Client: My target is a VapC family toxin from a Methylibium type II toxin-antitoxin system: MSSFVLDTSAALSWCFADEHESFSERLLDQAAQNGVLVPMLWHTEMAAALLAAQRHGLLEATELRLLGGLFDRLQIQTDAAAPERARHDVLLLAQETGLTVQDATYLDLAMRRQLPLATFDPSLQRAAAALRIPTLAP

My starting nanobody is: QVQLQESGGGLVQPGGSLRLSCAASGSTFSPFIIGWYRQVPGKERELVATIIGETVELFADSARGRFTISRGNAKNTVYLQMNNLKPEDTAVYYCWSGRFGRIRQGTWGQGTQVTVSS

Here is the predicted structure of the unmutated complex.
């Protein structure tokens, strides 16, 4: 059973947390013990973020291989909901909250699955708070 | 600054076992990544085993099933238990600690020689 919904900013904190290192380490330990839930778009977003970081010299090839190994060891469950939700329920949620559709996807998932949302993104934190969705945030 | 010191290397026959230790000294030691690399002369250092965070263990294919990695009770020591050693495991073994995004700022130990020979 997954313990929380993981967004890209929270996963990236394992590389780039700086002053939030203790929180990021505890989040990783929770992910390792209990697994996490992501929407389908998380995989593309994460890949894009890692590639951008490598191109900017922030991560080396050896680090990408270690991160790949880490993600393979985590129990990352991908939500099975129909992709069409993006044009329906998720779009409506984005309109209501002022979020992007991408961010609203995470909020929608946390609501549907009744799980806390792990995120470092302030706008997503504020939207979750307004909807009384628990967050794991630094 | 953290300093790392390896111990436990030596000469062992094929099929034997060795336990390497890595002791940290200096400032507070709580690395996000800590583990073991090895180097055969003329080749690049290669990963053997590492712990990421508190519990996530990764192993090179050559080590999987034969080696285990663990932390000591005080978390200032990391162990590599090497079982069923083969001549191909002969190398200098280095302890390394660091963080993603700052790999070049990581700390290496001085290395300990492991020799597997009849």
């Amino acid at each position: 059973m997954s313990s929380f919904v993981l967004d890209t900013s929270a996963a990236l904190s394992w590389c780039f947390a700086d002053e939030h290192e203790s929180f990021s380490e505890r989040l990783l330990d929770q992910a390792a013990q209990n697994g996490v839930l992501v929407p389908m778009l998380w995989h593309t977003e994460m890949a894009a973020a890692l590639l951008a970081a490598q191109r900017h010299g922030l991560l080396e090839a050896t680090e990408l291989r270690l991160l790949g190994g880490l993600f393979d060891r985590l129990q990352i469950q991908t939500d099975a909901a129909a992709p069409e939700r993006a044009r329906h329920d998720v779009l409506l949620l984005a309109q209501e909250t002022g979020l992007t559709v991408q961010d609203a996807t995470y909020l929608d998932l946390a609501m549907r699955r009744q799980l806390p949302l792990a995120t470092f993104d302030p706008s997503l934190q504020r939207a979750a708070a307004a909807l009384r969705i628990p967050t794991l945030a630094p | 600054q953290v300093q790392l010191q390896e111990s436990g290397g030596g000469l062992v026959q094929p099929g034997g076992s060795l336990r390497l230790s890595c002791a940290a000294s200096g400032s507070t030691f709580s690395p996000f990544i800590i583990g073991w690399y090895r180097q055969v002369p003329g080749k690049e250092r290669e990963l053997v085993a590492t712990i990421i965070g508190e519990t996530v263990e990764l192993f090179a294919d050559s080590a999987r099933g034969r080696f285990t990695i663990s932390r000591g009770n005080a978390k200032n020591t990391v162990y590599l238990q090497m079982n069923n050693l083969k001549p191909e495991d002969t190398a200098v073994y280095y302890c390394w600690s660091g963080r993603f995004g700052r790999i070049r700022q990581g700390t290496w130990g001085q290395g300990t020689q492991v020799t597997v020979s009849s």

Where do they meet?

Consultant: On a mostly helical surface, where the target's hydrophobic Trp14, Cys15, Leu28, Leu66, Leu67 and Leu70 lie among acidic residues. With each chain numbered sequentially, the binder's Phe32 in CDR1, Ile52, Val56 and Leu58 in CDR2, and Phe100 in CDR3 cover the hydrophobic part. Its Arg99, Arg102 and Arg104 form salt bridges with the target's Asp18, Glu21, Glu25 and Glu60. All structures and effects here are computed predictions of the interface, not measurements.

Client: Does the F32S+E57Q+G101S mutant hold onto the target as well as the start?

Consultant: No, it is predicted to hold far less well, with no reliable placement. In the baseline, meaning the best design so far, binder Phe32 rests on target Trp14, Glu25 and Leu28, while Glu57 and Gly101 make backbone hydrogen bonds to target Arg73 and Glu63. Losing the aromatic ring may hurt, but the three effects cannot be separated.

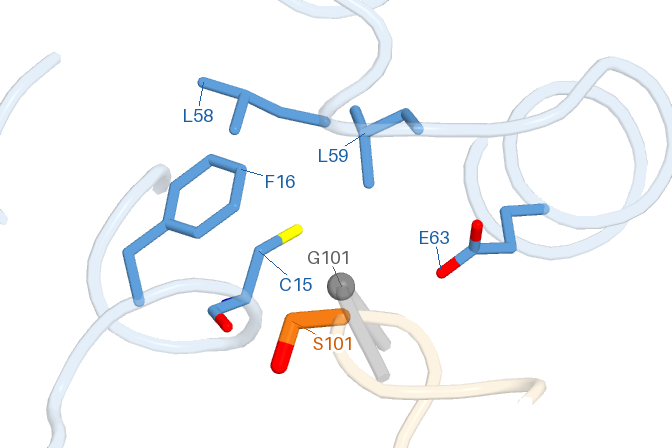
G101S on the earlier pose near target Cys15, Leu59 and Glu63, with the old residue gray, the new orange and the target blue. In every panel, a dashed line is a polar contact in that particular model; only those that persist from model to model count as bonds in the text.

Client: Can I order I103N without worrying about losing binding?

Consultant: No, predicted binding drops. Binder Ile103 lies against target Glu63, whereas asparagine finds no lasting partner. The binder shifts, and its Glu54 loses target Asp29. The branched hydrocarbon may help seat CDR3.

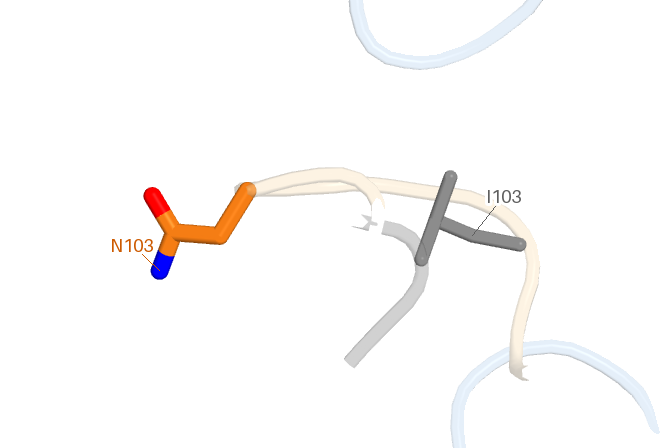
I103N, with the old binder laid onto the new pose.

Client: Does G53H compromise binding relative to the baseline?

Consultant: Yes, severely in the prediction. Binder Gly53 only grazes target Leu28 and Asp29, and with histidine no convincing complex emerges. There is probably too little room for a ring, or CDR2 needs glycine's backbone freedom.

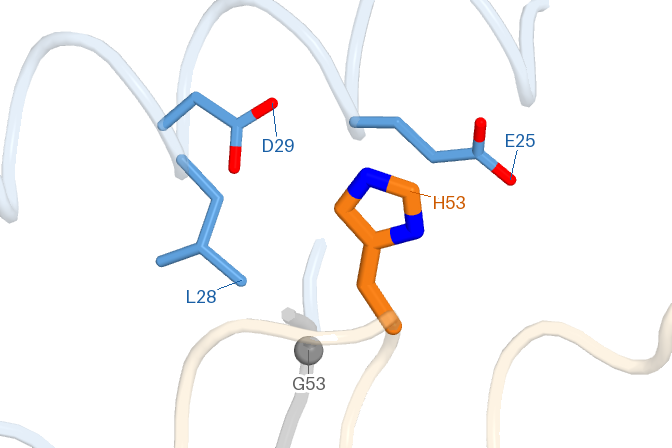
G53H beside target Glu25, Leu28 and Asp29.

Client: Would the binder bind better or worse after S30D+L58I+F100L?

Consultant: Better, by prediction, so this becomes the baseline. Binder Ile58 keeps target Leu66 and Gly69 and adds Leu70. Leu100 retains target Leu66 while trading Cys15 and Leu67 for Trp14. Asp30 has no steady partner, where serine brushed target Glu25. Elsewhere, binder Ile52 reaches target Leu28 and binder Glu54 hydrogen-bonds to Gln33, though the salt bridge to target Glu25 and a hydrogen bond to Glu63 go. A better hydrophobic fit is plausible, but no single mutation can take the credit.

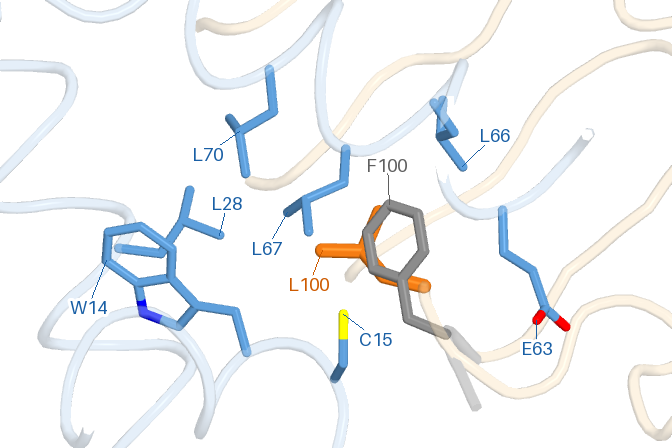
F100L among target Trp14, Cys15, Leu66 and Leu67.

Client: Does the R104V mutant hold on as well as this new baseline?

Consultant: No, its predicted hold is much weaker. Binder Arg104 forms a salt bridge with target Glu60. Valine is short and uncharged, and the mutant has no dependable pose, suggesting that this charge pair is an anchor.

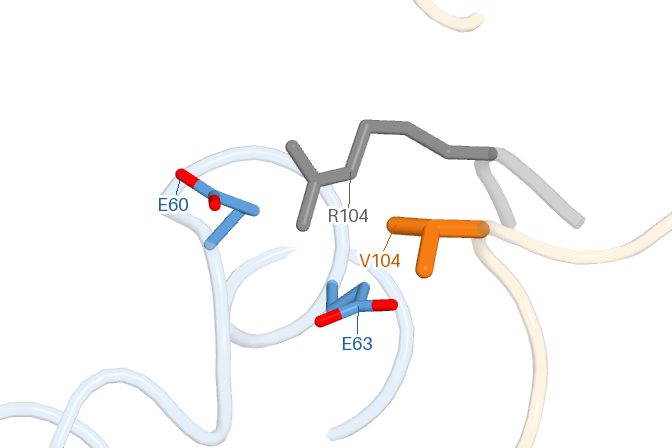
R104V near target Glu60 and Glu63.

Client: Can I order F32A+I52V+L100F without risking binding?

Consultant: No, expect a large loss. Binder Phe32 covers target Glu25, Leu28 and Asp29, Ile52 spans target Leu28 and Leu70, and Leu100 meets target Trp14 and Leu66. The mutant cannot be placed with confidence. Trimming two side chains around Leu28 may be responsible, though position 100 changes too.

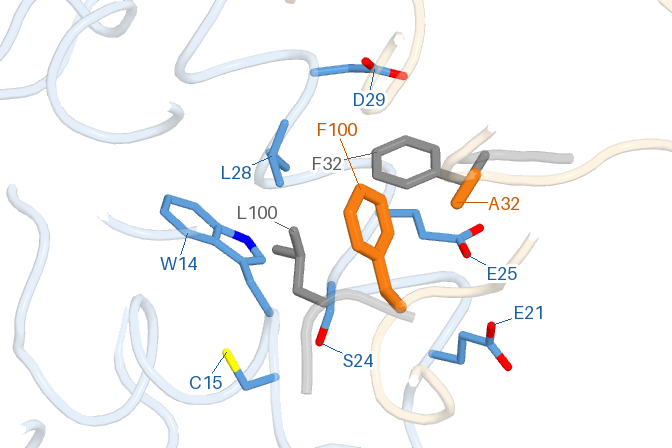
L100F and F32A on the earlier pose, with target Trp14, Glu25 and Leu28.

Client: Does G101L compromise binding?

Consultant: No, it is a predicted improvement and joins the baseline. Binder Gly101 only skimmed the surface. Leucine nestles against target Trp14, Leu66 and Leu67, and its backbone hydrogen-bonds to that of Trp14. Binder Leu100 yields that spot and now lies on target Cys15, Ala17 and Glu21, while framework Leu47 gains target Leu66. Binder Arg99 moves its salt bridge from target Glu21 to Glu25 and bonds to Ser22. The gain probably comes from two leucines covering more hydrophobic surface than one.

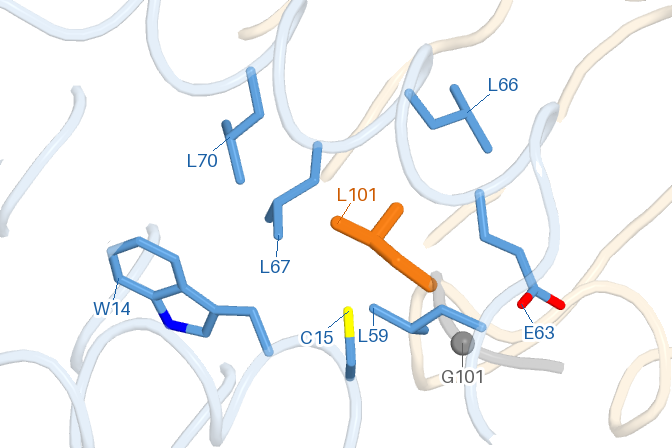
G101L with target Trp14, Leu66 and Leu67.

Client: Would binding be better or worse after R102H?

Consultant: Worse, according to the prediction. Binder Arg102 now lies along target Cys15 and Phe16 and hydrogen-bonds to the backbone of target Leu58. Histidine bonds to target Glu63 instead, and binder Tyr37 picks up target Thr62. These apparently do not replace what the longer arginine reaches.

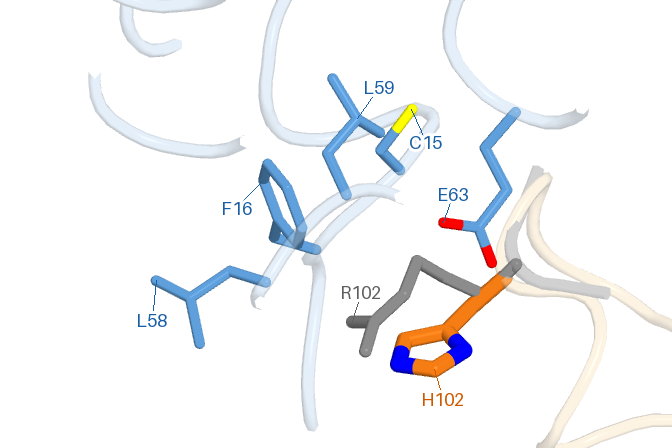
R102H near target Cys15, Phe16, Leu58 and Glu63.

Client: Does E57P+L101F+R102K hold on as well as before?

Consultant: No, far less well in the model, which finds no trustworthy pose. Proline could disturb the binder's backbone bond to target Arg73, phenylalanine could crowd target Trp14, Leu66 and Leu67, and lysine lacks arginine's broad hydrogen-bonding tip. Any of them might be responsible.

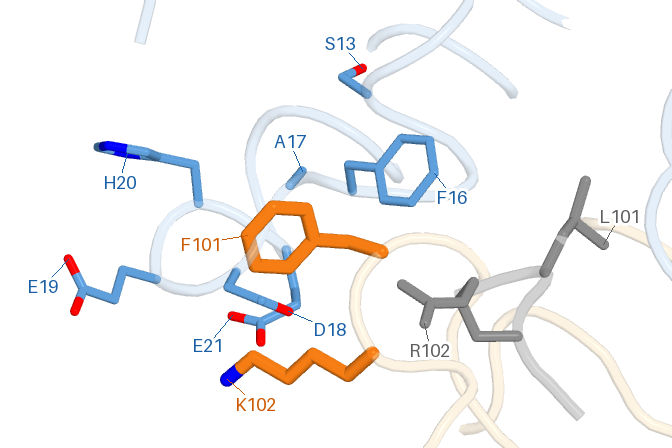
L101F and R102K on the earlier pose, near target Phe16, Ala17 and Asp18.

Client: Can I order R99Y without losing binding?

Consultant: No, binding is expected to fall sharply. Binder Arg99 has a salt bridge to target Glu25 and a hydrogen bond to Ser22. Tyrosine hydrogen-bonds to Glu25 and the backbone of target Glu21, but the pose shifts and binder Leu100 loses target Cys15 and Glu21. Neutral hydrogen bonds seem a poor substitute for positive charge on this acidic patch.

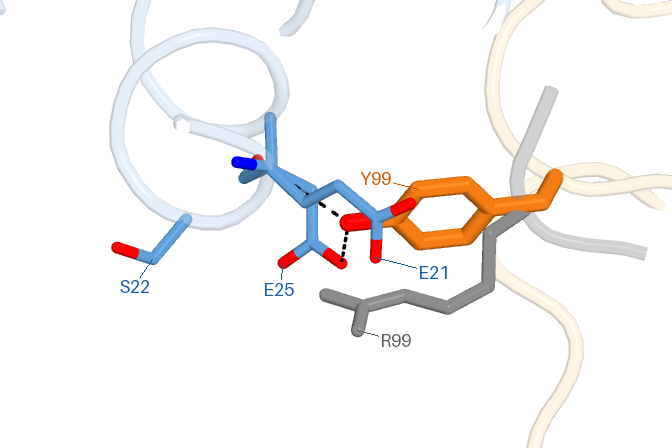
R99Y with target Glu21, Ser22 and Glu25.

Client: Does L100F by itself compromise binding?

Consultant: Yes, the predicted loss is large. Phenylalanine keeps leucine's contacts with target Cys15, Ala17 and Glu21 and even adds Asp18. Binder Phe32 loses target Asp29, and binder Arg99 loses target Ser22 but gains a salt bridge to Glu21. These modest changes do not explain so large a drop.

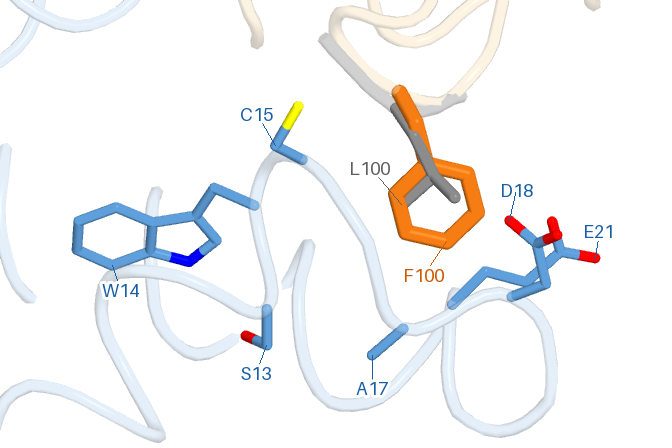
L100F beside target Cys15, Ala17, Asp18 and Glu21.

Client: Would the binder do better or worse with E54K+L100F+L101G?

Consultant: Much worse, as modelled. The binder shifts, its Phe100 moves onto target Leu66, Leu67 and Leu70, and Gly101 offers a backbone bond to target Glu63 in place of leucine's packing and bond to Trp14. Lys54 keeps the backbone bond to target Asp29, but forms no salt bridge and loses Gln33. Dismantling the leucine pair is a likely cause, though not isolated here.

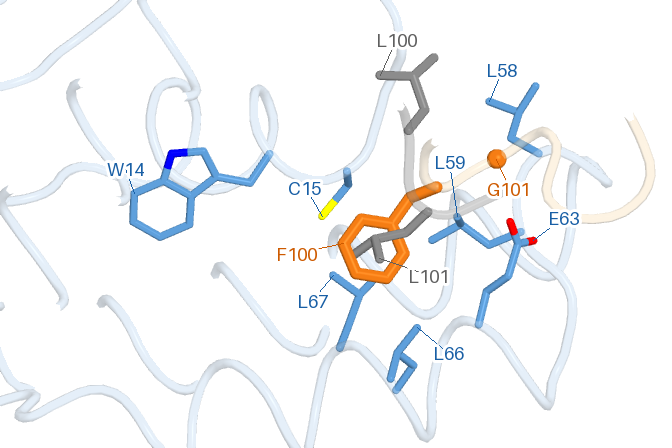
L100F and L101G near target Trp14, Glu63 and Leu66, with the old binder laid onto the new pose.

Client: Does the F32K mutant keep its hold?

Consultant: No, the prediction is far poorer, with no settled pose. Lysine might look suited to target Glu25 and Asp29, but binder Phe32 lies across both and Leu28 as well. Broad ring packing seems to matter more here than opposite charge.

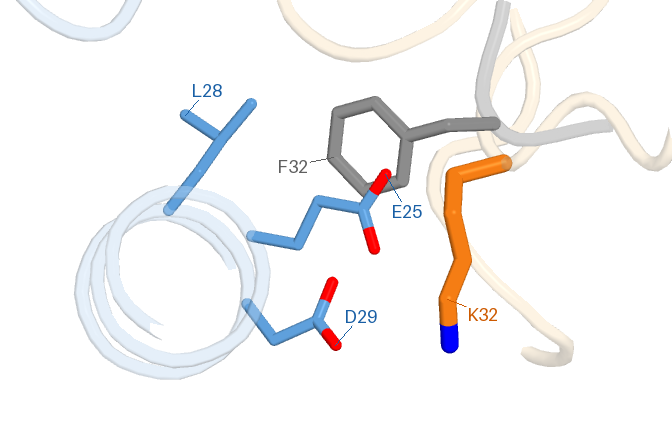
F32K with target Glu25, Leu28 and Asp29.

Client: Is I58R safe to order?

Consultant: No, predicted binding drops steeply. Binder Ile58 sits on target Gly69 and Leu70, whereas arginine reaches the backbones of target Ala32 and Arg73 in a shifted pose. Binder Glu44 gains a salt bridge to target Arg65, but binder Leu47 and Ile52 lose target Leu66 and Leu28, respectively. The new polar contacts apparently cannot repay the lost hydrophobic packing.

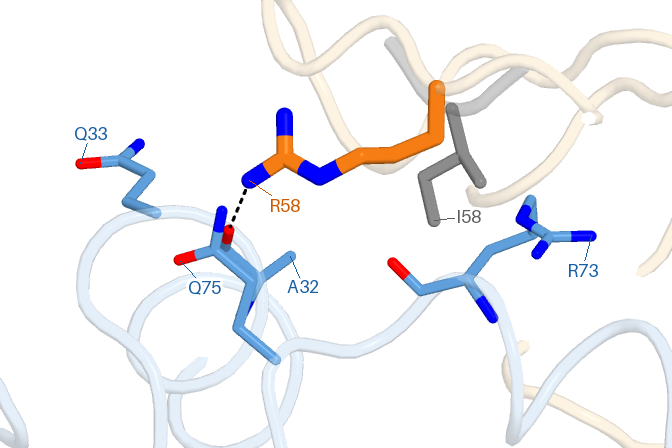
I58R near target Ala32 and Arg73, with the old binder laid onto the new pose.

Client: Does I58L+L100F+L101G compromise binding?

Consultant: Yes, heavily by prediction, leaving no credible pose. It replaces the binder's Ile58 on target Leu70 and its leucine pair around target Trp14 and Cys15. What remains is the starting sequence plus S30D, which suggests that Asp30 alone is not behind the earlier gain.

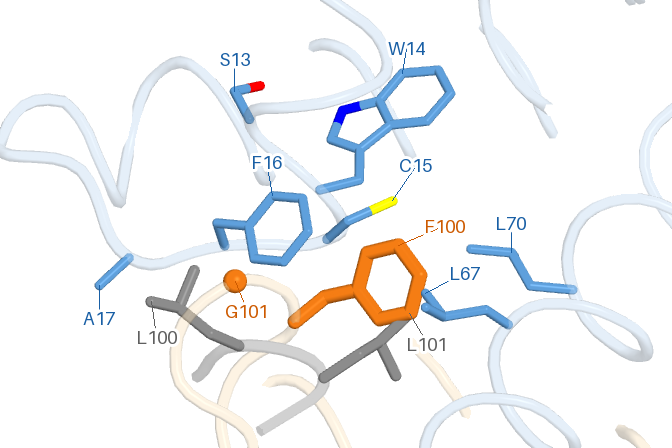
L100F and L101G near target Trp14, Cys15, Leu67 and Leu70.

Client: Is binding better or worse after E57V+R99N+I103G?

Consultant: Far worse, the model says, and the placement is uncertain. Asparagine cannot supply binder Arg99's salt bridge to target Glu25, and glycine lacks the side chain that Ile103 rests on target Thr62 and Glu63. Both positions are sensitive when mutated alone. Binder Glu57 bonds to target Arg73 through its backbone, so valine's share is unclear.

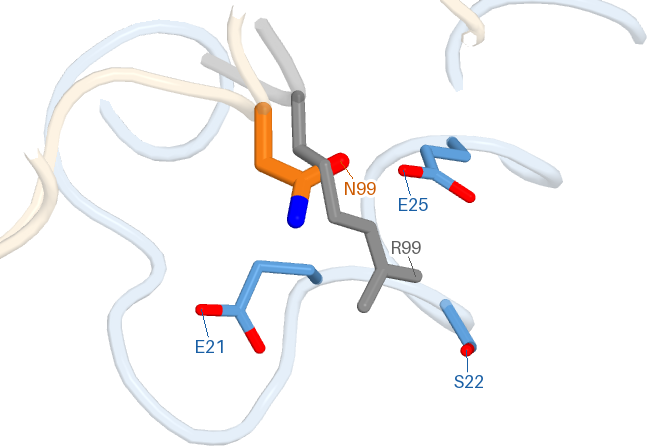
R99N on the earlier pose, with target Glu21, Ser22 and Glu25.

Client: Does E54S hold on as well as the baseline?

Consultant: Yes, about as well in the prediction, and the baseline keeps Glu54. Serine preserves the backbone bond to target Asp29 and replaces an encounter between like charges with another hydrogen bond. It also gives up packing on Asp29 and the bond to target Gln33, so the changes may cancel.

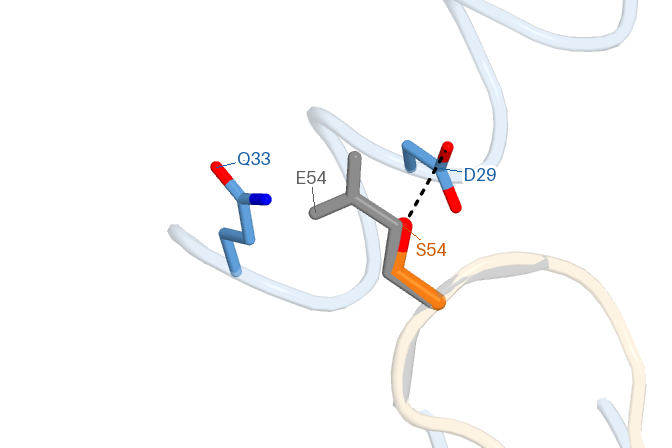
E54S beside target Asp29 and Gln33.

Client: Can I order I52V+E54G+Q105E without worry?

Consultant: No, binding is expected to drop. Binder Val52 keeps target Leu28 but no longer reaches Leu70, and Gly54 loses the hydrogen bonds to target Asp29 and Gln33. Binder Gln105 only brushed target Asp18, and glutamate has no steady contact. The CDR2 losses are plausible causes, but the effects are entangled.

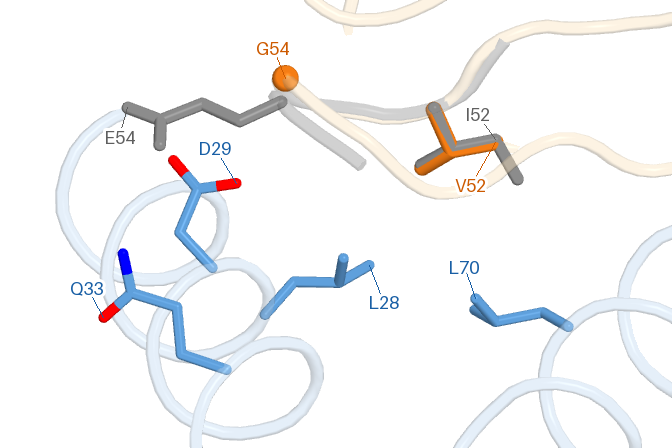
E54G and I52V with target Leu28, Asp29, Gln33 and Leu70.

Client: Which design comes out best?

Consultant: The one carrying S30D+L58I+F100L+G101L, which has a confidently modelled interface and is predicted to bind far better than the start: QVQLQESGGGLVQPGGSLRLSCAASGSTFDPFIIGWYRQVPGKERELVATIIGETVEIFADSARGRFTISRGNAKNTVYLQMNNLKPEDTAVYYCWSGRLLRIRQGTWGQGTQVTVSS

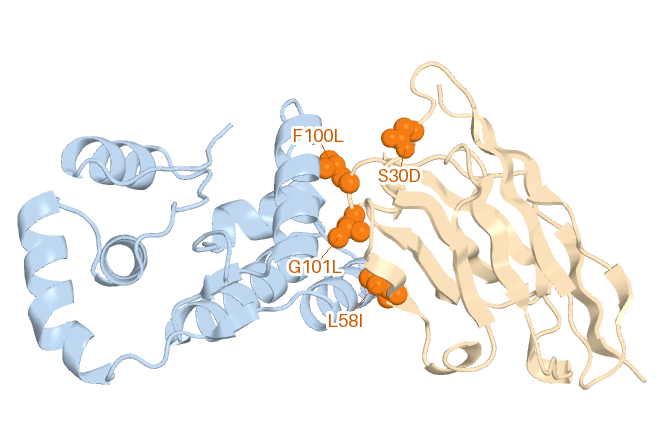
The final complex, with the target pale blue, the binder pale orange and side chains that differ from the start as orange spheres.

Client: So what does this target want from a binder?

Consultant: The predictions favor a closely fitted hydrophobic center. That means binder leucines at 100 and 101 over target Trp14, Cys15, Leu66 and Leu67, phenylalanine at 32 over target Leu28, and isoleucines at 52 and 58 against target Leu70. Around it they favor binder Arg99 and Arg104 paired with target Glu25 and Glu60, Arg102 along target Cys15 and Phe16, and Ile103 against target Thr62 and Glu63. Binder position 54 accepts glutamate or serine, both of which keep the backbone bond to target Asp29.

They argue against putting positive charges at binder positions 32 and 58, neutralizing those arginines, making 103 polar, or adding bulk at Gly53. They also disfavor phenylalanine at 100 beside Leu101, even though it touches more of the target.